Side-chain replacements in a nanobody against a bacterial DUF6883 domain-containing protein

Target sequence: MKLPNPSKTFIDDNKLAGYSLNVNHDEGKHKARVFKSALNLTIDNIEELKQALLEAVKTYEAILDKANSYGQKYIIDFPLTRDNKTAIVHSVWIVRNDENFPRLVTCYLL

Starting nanobody sequence: EVQLVESGGGLVQPGRSLTLSCAASGFTFSVRIMGWYRQAPGKQRELVAAILNGQPFYADSVKGRFTISRDNAKNSIYLQMNSLRPEDTALYYCARREIRGGEATLVWGQGTQVTVSS

Modelled complex:
């Protein structure tokens, strides 16, 4: 299934810069290192990752994940190619109960 | 415990074909095998092909030459590799997605060696 209102998708830049691409984050650092090793993708390339995530919401089908008291979660796994290297991005989204658009929860490479 | 068992590797001449197979064994009720990765000596493991939400995806280096397919009845996936080149030489792994504690990771088999030499 496709997520609602993909043109209104919200990605918090602090989520990408402060966690997913932050090699110094206690919990996220291993995932940030995989972005660098698999795709040569670091915080200097944050806009490329953001655009790939925005395009993925428009393009790929989502798999239903768990709901919680805040909303319904969804998973989009999609390929990302950079510098002739390809990896699978695992992205988790939420549509909050009182909203009608996707918000990025997290992303990392598989 | 689910184990992934790869087979079909070998030594072949450039331009030839191979078919790799990957089967899940053990207790497999809800496991879905995602696809194929490879690792050449001195290089990082890289994606070759995957089936994501029923759709196949390929690394640029293998598009048009490799085809991934799935047999759900046998809980297996296959990689048809045509027009093999020396740079396809690698240890080939199949992978499944595993979720533990809310985290998704890939779990690998032991791999099957493909060697392409003239």
């Amino acid at each position: 299934m496709k997520l609602p209102n993909p043109s209104k998708t919200f990605i918090d830049d602090n989520k990408l810069a402060g966690y997913s691409l932050n090699v110094n984050h206690d919990e996220g650092k291993h995932k940030a290192r995989v972005f660098k090793s698999a795709l040569n993708l670091t915080i200097d390339n944050i806009e490329e990752l953001k655009q790939a995530l925005l395009e993925a919401v428009k393009t790929y089908e989502a798999i239903l994940d768990k709901a919680n008291s805040y909303g319904q979660k969804y998973i989009i796994d999609f390929p990302l190619t950079r510098d002739n290297k390809t990896a699978i991005v695992h992205s988790v989204w939420i549509v909050r109960n009182d909203e009608n658009f996707p918000r990025l929860v997290t992303c990392y490479l598989l | 415990e689910v184990q992934l068992v790869e087979s079909g590797g070998g030594l072949v001449q450039p331009g030839r074909s191979l078919t790799l197979s990957c089967a899940a064994s053990g207790f497999t009720f809800s496991v879905r095998i995602m696809g194929w990765y490879r690792q050449a000596p001195g290089k990082q493991r890289e994606l070759v092909a995957a089936i994501l939400n029923g759709q196949p995806f390929y690394a640029d280096s293998v598009k048009g030459r490799f085809t991934i397919s799935r047999d759900n009845a046998k809980n297996s996936i296959y990689l048809q590799m045509n027009s093999l080149r020396p740079e396809d030489t690698a240890l080939y792994y199949c992978a499944r997605r595993e979720i533990r504690g809310g985290e998704a990771t890939l779990v690998w088999g032991q791999g099957t060696q493909v060697t392409v030499s003239s």

The site on the target, a bacterial DUF6883 domain-containing protein, lay mainly on strands, where Asp77 and His90 sat among hydrophobic residues such as Ile63, Phe78, Pro79, Ile88 and Tyr108. It also took in Lys31 on a helix and Leu110 in a loop. The starting nanobody met this surface with all three complementarity-determining regions (CDRs) and its framework residue Leu47. Residues are numbered sequentially along each chain, without an antibody numbering scheme.

All structures and binding effects described here were predicted by computation, and none was measured in a laboratory. Each variant was built on the best design so far, called the reference, and compared with it.

1. Replacing isoleucine 33 with tryptophan in CDR1 and leucine 52 with isoleucine in CDR2 was predicted to leave the nanobody binding more tightly. Ile33 had made no steady contact, whereas the broad ring of Trp33 lay against the target's Asp77, Ile88 and Leu110. Ile52 kept the leucine's contacts with target Asp77 and Ile88 but lost Phe78. Neither replacement could be credited alone, and both entered the reference.

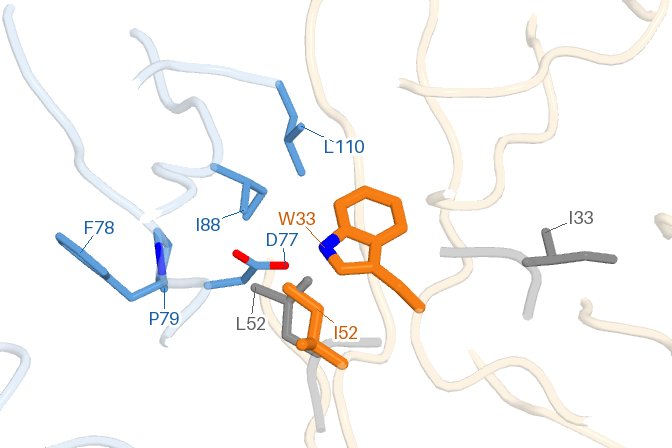
Isoleucine 33 to tryptophan and leucine 52 to isoleucine, with old side chains in gray, new ones in orange, and target Asp77, Phe78, Pro79, Ile88 and Leu110 in blue. Only one of the repeated predictions is pictured each time, with dashes for its possible hydrogen bonds; the text follows the consensus of the predictions, so the two can differ.

2. After threonine 105 to tyrosine in CDR3, the predicted affinity was higher. Both side chains only grazed the target's Leu110, so the contacts did not explain the gain. Tyr105 was carried forward.

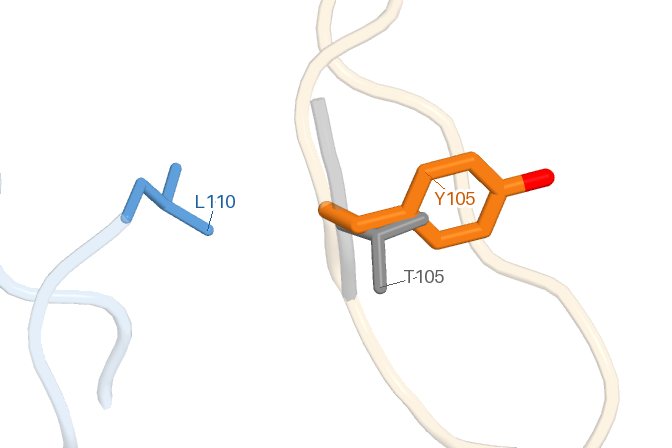
Threonine 105 to tyrosine, with target Leu110.

3. Carrying leucine 106 to lysine in CDR3, the nanobody formed a far weaker modelled interaction than the reference did. Leu106 had rested against the target's Leu110, and with lysine the nanobody could not be placed reliably. A charged group probably suited this hydrophobic contact poorly, and leucine stayed.

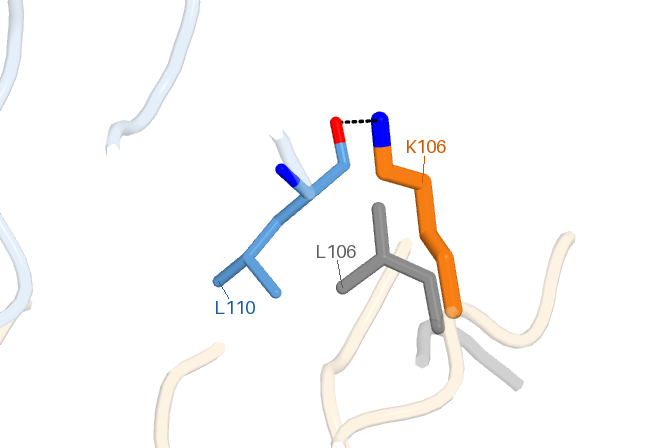
Leucine 106 to lysine, with target Leu110.

4. Changing alanine 104 to phenylalanine in CDR3 was predicted to loosen binding greatly. Ala104 had nestled against the target's His90 and Tyr108, with a backbone hydrogen bond to the latter. The variant had no dependable binding position, suggesting that a large ring did not fit where the backbone came so close. Alanine was kept.

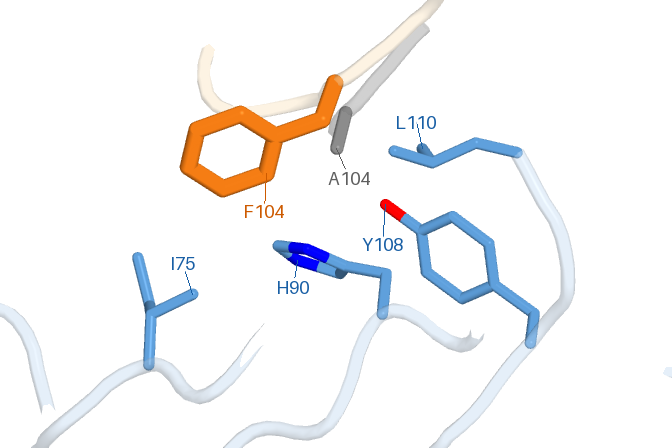
Alanine 104 to phenylalanine, with target Ile75, His90, Tyr108 and Leu110.

5. After isoleucine 52 to asparagine, the computed affinity was far lower. Ile52 had touched the target's Asp77 and Ile88, while the variant's placement was uncertain. Asparagine is similar in size but polar, so the likely cost was the loss of hydrophobic cover for target Ile88. The reference was unchanged.

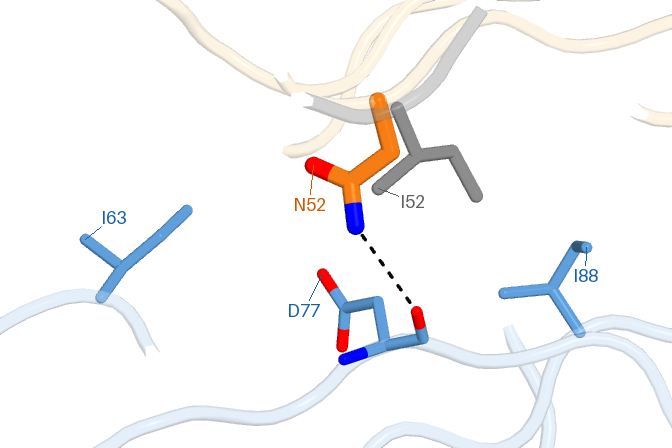
Isoleucine 52 to asparagine, with target Ile63, Asp77 and Ile88.

6. With asparagine 53 changed to phenylalanine in CDR2, the predicted interaction was much weaker than that of the reference. Both residues leaned on the target's Ile63, but the nanobody shifted on the target, perhaps to make room for the ring. Asn53 was retained.

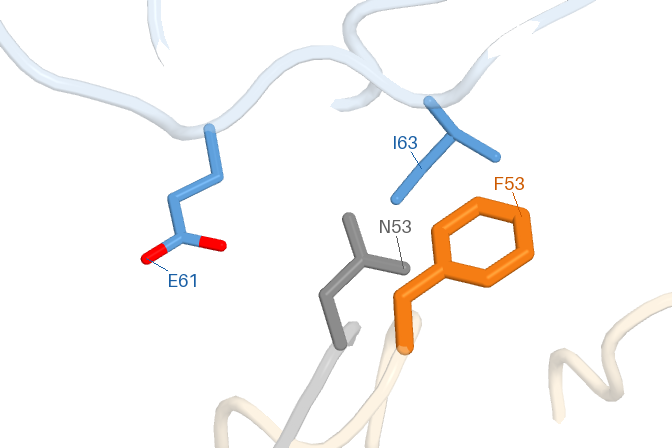
Asparagine 53 to phenylalanine, with target Glu61 and Ile63.

7. Alanine 104 to threonine left the nanobody binding far less tightly in the prediction. Alanine's close fit against the target's His90 and Tyr108 gave way to a complex with no trustworthy arrangement. Even a modest, branched enlargement seemed too much here, and it was dropped.

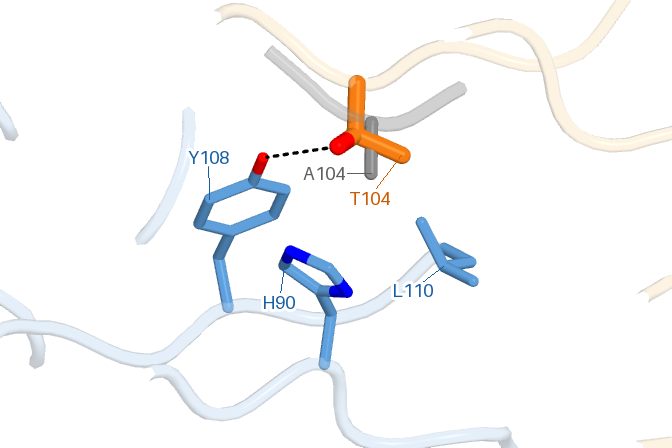
Alanine 104 to threonine, with target His90, Tyr108 and Leu110.

8. After glutamate 103 to leucine in CDR3, the expected affinity was about the same. Glu103 had formed a salt bridge with the target's Lys31, and Leu103 instead lay against target Tyr108. The new hydrophobic contact may have offset the lost charge pair. The reference kept glutamate.

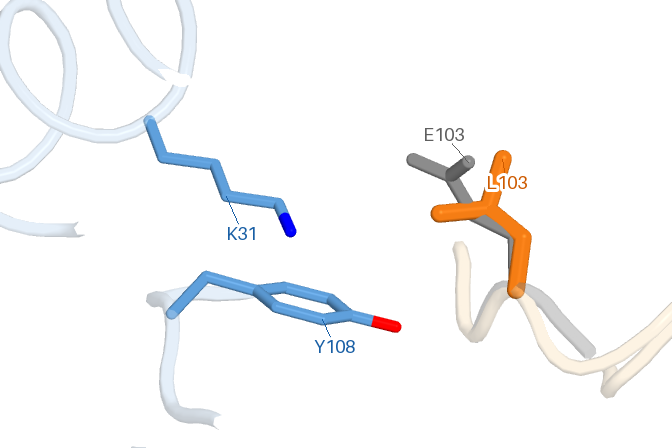
Glutamate 103 to leucine, with target Lys31 and Tyr108.

9. Carrying leucine 106 to serine, the nanobody had a far weaker computed interaction than the reference. No reliable bound arrangement emerged. Serine is short and polar, and presumably could not stand in for leucine against the target's Leu110. The variant was set aside.

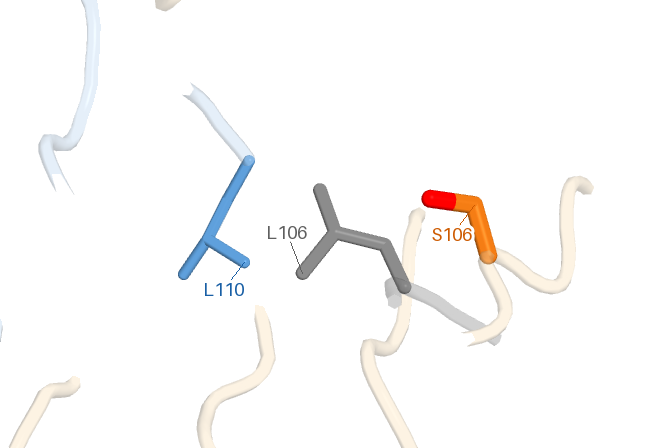
Leucine 106 to serine, with target Leu110.

10. Changing arginine 97 to tyrosine in CDR3 was predicted to leave binding much looser. Arg97 had formed a salt bridge with the target's Asp77 and also touched its Leu110, whereas the variant could not be positioned with confidence. Tyrosine has no positive charge to offer the aspartate, a plausible cause of the loss. Arginine stayed.

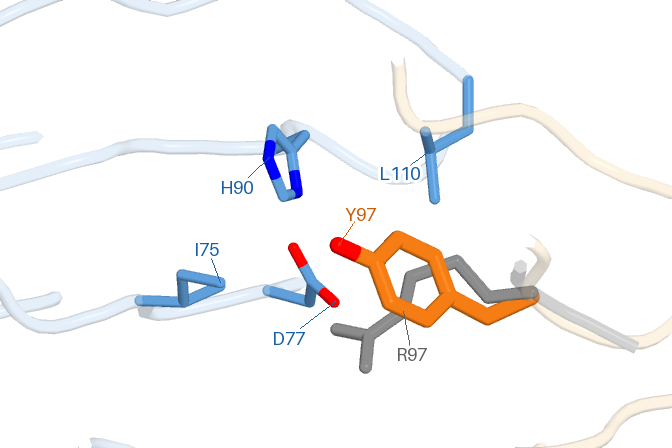
Arginine 97 to tyrosine, with target Ile75, Asp77, His90 and Leu110.

11. After tryptophan 33 to valine, the predicted affinity was higher. Val33 still touched the target's Asp77 but no longer reached its Ile88 or Leu110, while the nanobody's Ile52 gained a contact with target Phe78. The smaller side chain may have let CDR2 settle more closely, outweighing its own lost contacts. This variant became the reference.

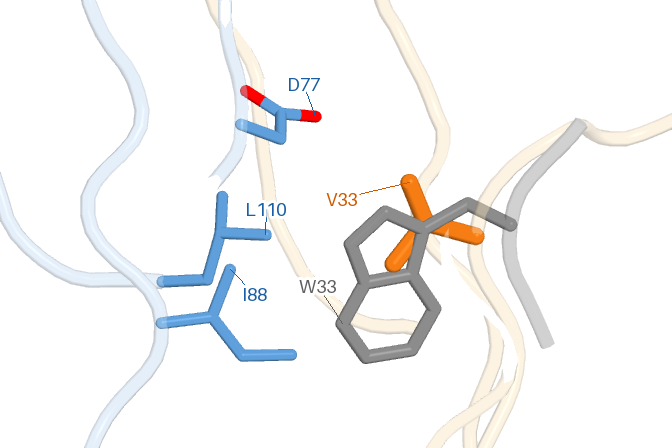
Tryptophan 33 to valine, with target Asp77, Ile88 and Leu110.

12. Carrying alanine 104 to threonine, now alongside Val33, the nanobody formed a far weaker modelled interaction than the reference did. Thr104 kept the backbone hydrogen bond to the target's Tyr108 and added a hydrogen bond to its His90, which it still touched. However, it lost alanine's packing against that tyrosine. The extra bond apparently could not make up for a poorer fit, and Ala104 remained.

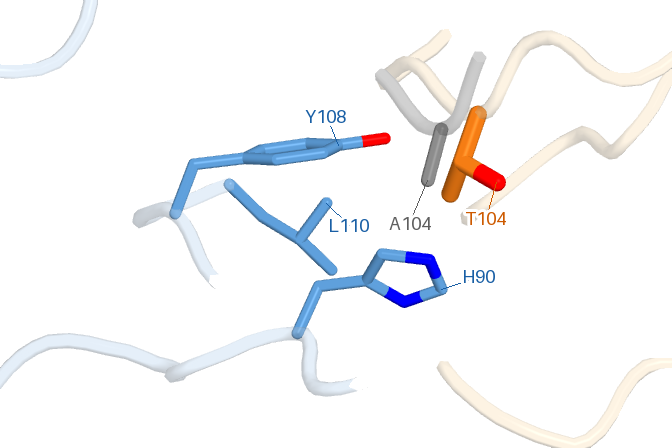
Alanine 104 to threonine, with target His90, Tyr108 and Leu110.

13. Asparagine 53 to arginine was predicted to leave the nanobody binding far less tightly. Arg53 preserved the contact with the target's Ile63 and added a salt bridge to its Glu61, so the contacts did not explain the loss. Together with the phenylalanine variant, this suggested that large side chains were unwelcome here. Asparagine was kept.

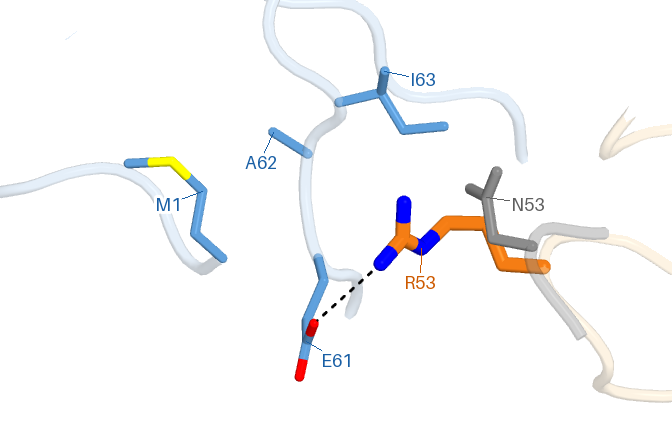
Asparagine 53 to arginine, with target Met1, Glu61, Ala62 and Ile63.

14. After leucine 106 to threonine, the computed affinity was far lower. Thr106 made no lasting contact with the target's Leu110 or any other part of it. Elsewhere, the nanobody's Arg32 left target Ile63 to touch Leu110 and form a salt bridge with Asp77. Its Val33 moved from target Asp77 to Ile88, and its Ile52 lost target Phe78. Leu106 thus seemed to help hold the wider interface in place, and it was retained.

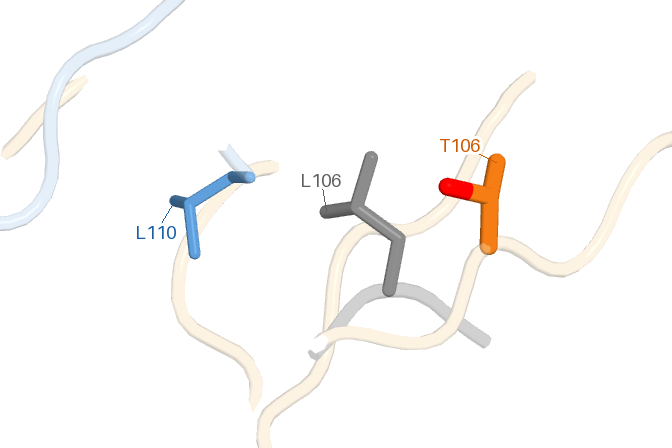
Leucine 106 to threonine, with target Leu110.

15. With valine 33 changed to histidine, the predicted interaction was weaker than that of the reference. Valine had rested on the target's Asp77, while histidine only brushed that residue and target Ile63. The nanobody's Arg32 and Ile52 also lost their contacts with target Ile63 and Phe78, respectively. The polar ring probably disturbed the neighbouring packing, and Val33 stayed.

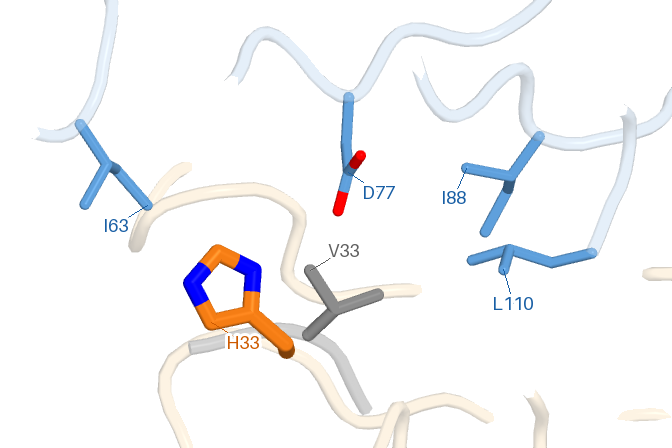
Valine 33 to histidine, with target Ile63, Asp77, Ile88 and Leu110.

16. Arginine 97 to tyrosine, this time with Val33 present, was predicted to weaken binding greatly. Tyr97 lay against the target's His90 and Leu110, but the salt bridge to its Asp77 was gone, and the nanobody's Ile52 traded target Phe78 for Pro79. Aromatic packing appeared to be no substitute for the charge pair, and the replacement was discarded.

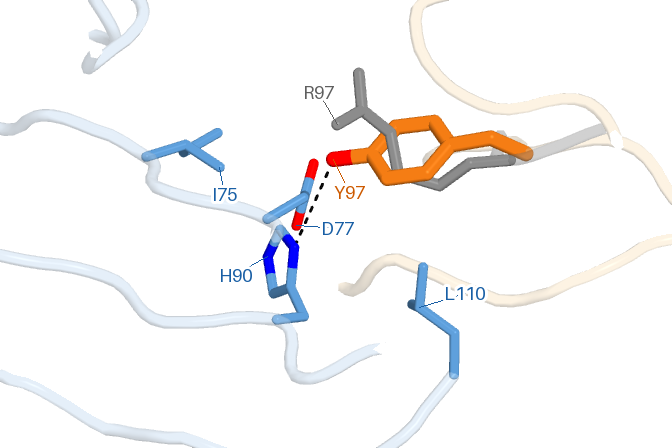
Arginine 97 to tyrosine, with target Ile75, Asp77, His90 and Leu110.

17. After valine 33 to asparagine together with leucine 106 to valine, the expected affinity was far lower. The old residues had touched the target's Asp77 and Leu110, respectively, and the variant had no well-defined position on the target. Added polarity at 33, shorter reach at 106, or both could have been responsible. Neither replacement was kept.

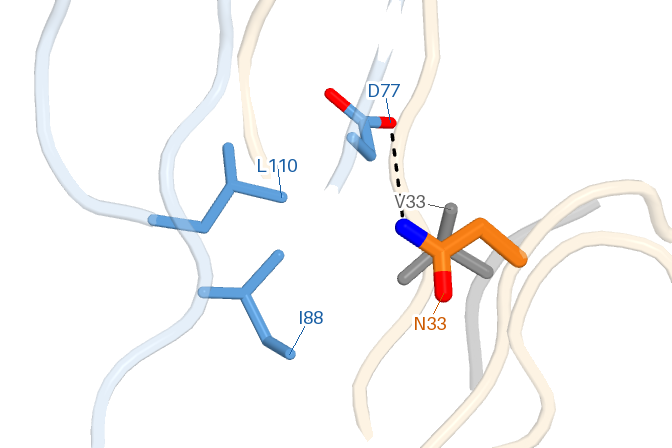
Valine 33 to asparagine, with target Asp77, Ile88 and Leu110.

18. Carrying glycine 54 to glutamate in CDR2, the nanobody formed a modelled interaction that roughly matched that of the reference. Neither residue made steady contact with the target, which probably explained why the added charge mattered little. Gly54 remained.

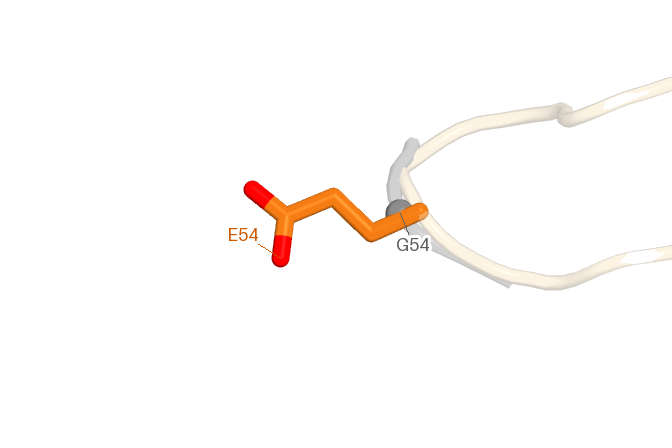
Glycine 54 to glutamate, with no target residue close enough to be drawn.

The best design overall was variant 11, which had a confidently modelled interface and was predicted to bind far better than the starting nanobody. Its net replacements were isoleucine 33 to valine, leucine 52 to isoleucine and threonine 105 to tyrosine.

Final nanobody sequence: EVQLVESGGGLVQPGRSLTLSCAASGFTFSVRVMGWYRQAPGKQRELVAAIINGQPFYADSVKGRFTISRDNAKNSIYLQMNSLRPEDTALYYCARREIRGGEAYLVWGQGTQVTVSS

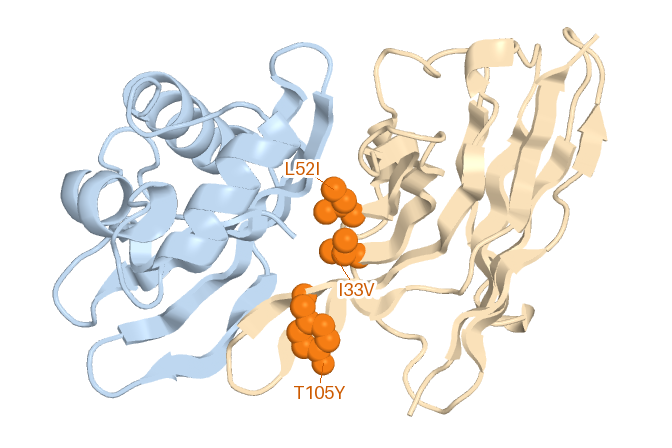
The whole final complex, with the target in pale blue, the nanobody in pale orange and the side chains that differ from the start as orange spheres.

Against this target, the predictions favored a CDR3 with a positively charged Arg97 paired with target Asp77, a small Ala104 fitted against target His90 and Tyr108, and a hydrophobic Leu106 long enough to reach target Leu110. They also preferred tyrosine to threonine at 105, for no reason evident in the contacts. In the other loops they favored aliphatic side chains: a compact Val33 beside target Asp77, and Ile52 against target Asp77, Phe78 and Ile88. The nanobody's Arg32, Leu47 and Phe57 added packing but were never varied, while positions 54 and 103 each tolerated the one replacement tried.

The predictions disfavored enlarging the nanobody's residues 53 or 104, placing bulky rings at 33, putting polar side chains at 52 or 106, and giving up the charge at 97. A new hydrogen bond or salt bridge was no guarantee of better predicted binding, and a side chain's fit among its neighbours appeared to matter more.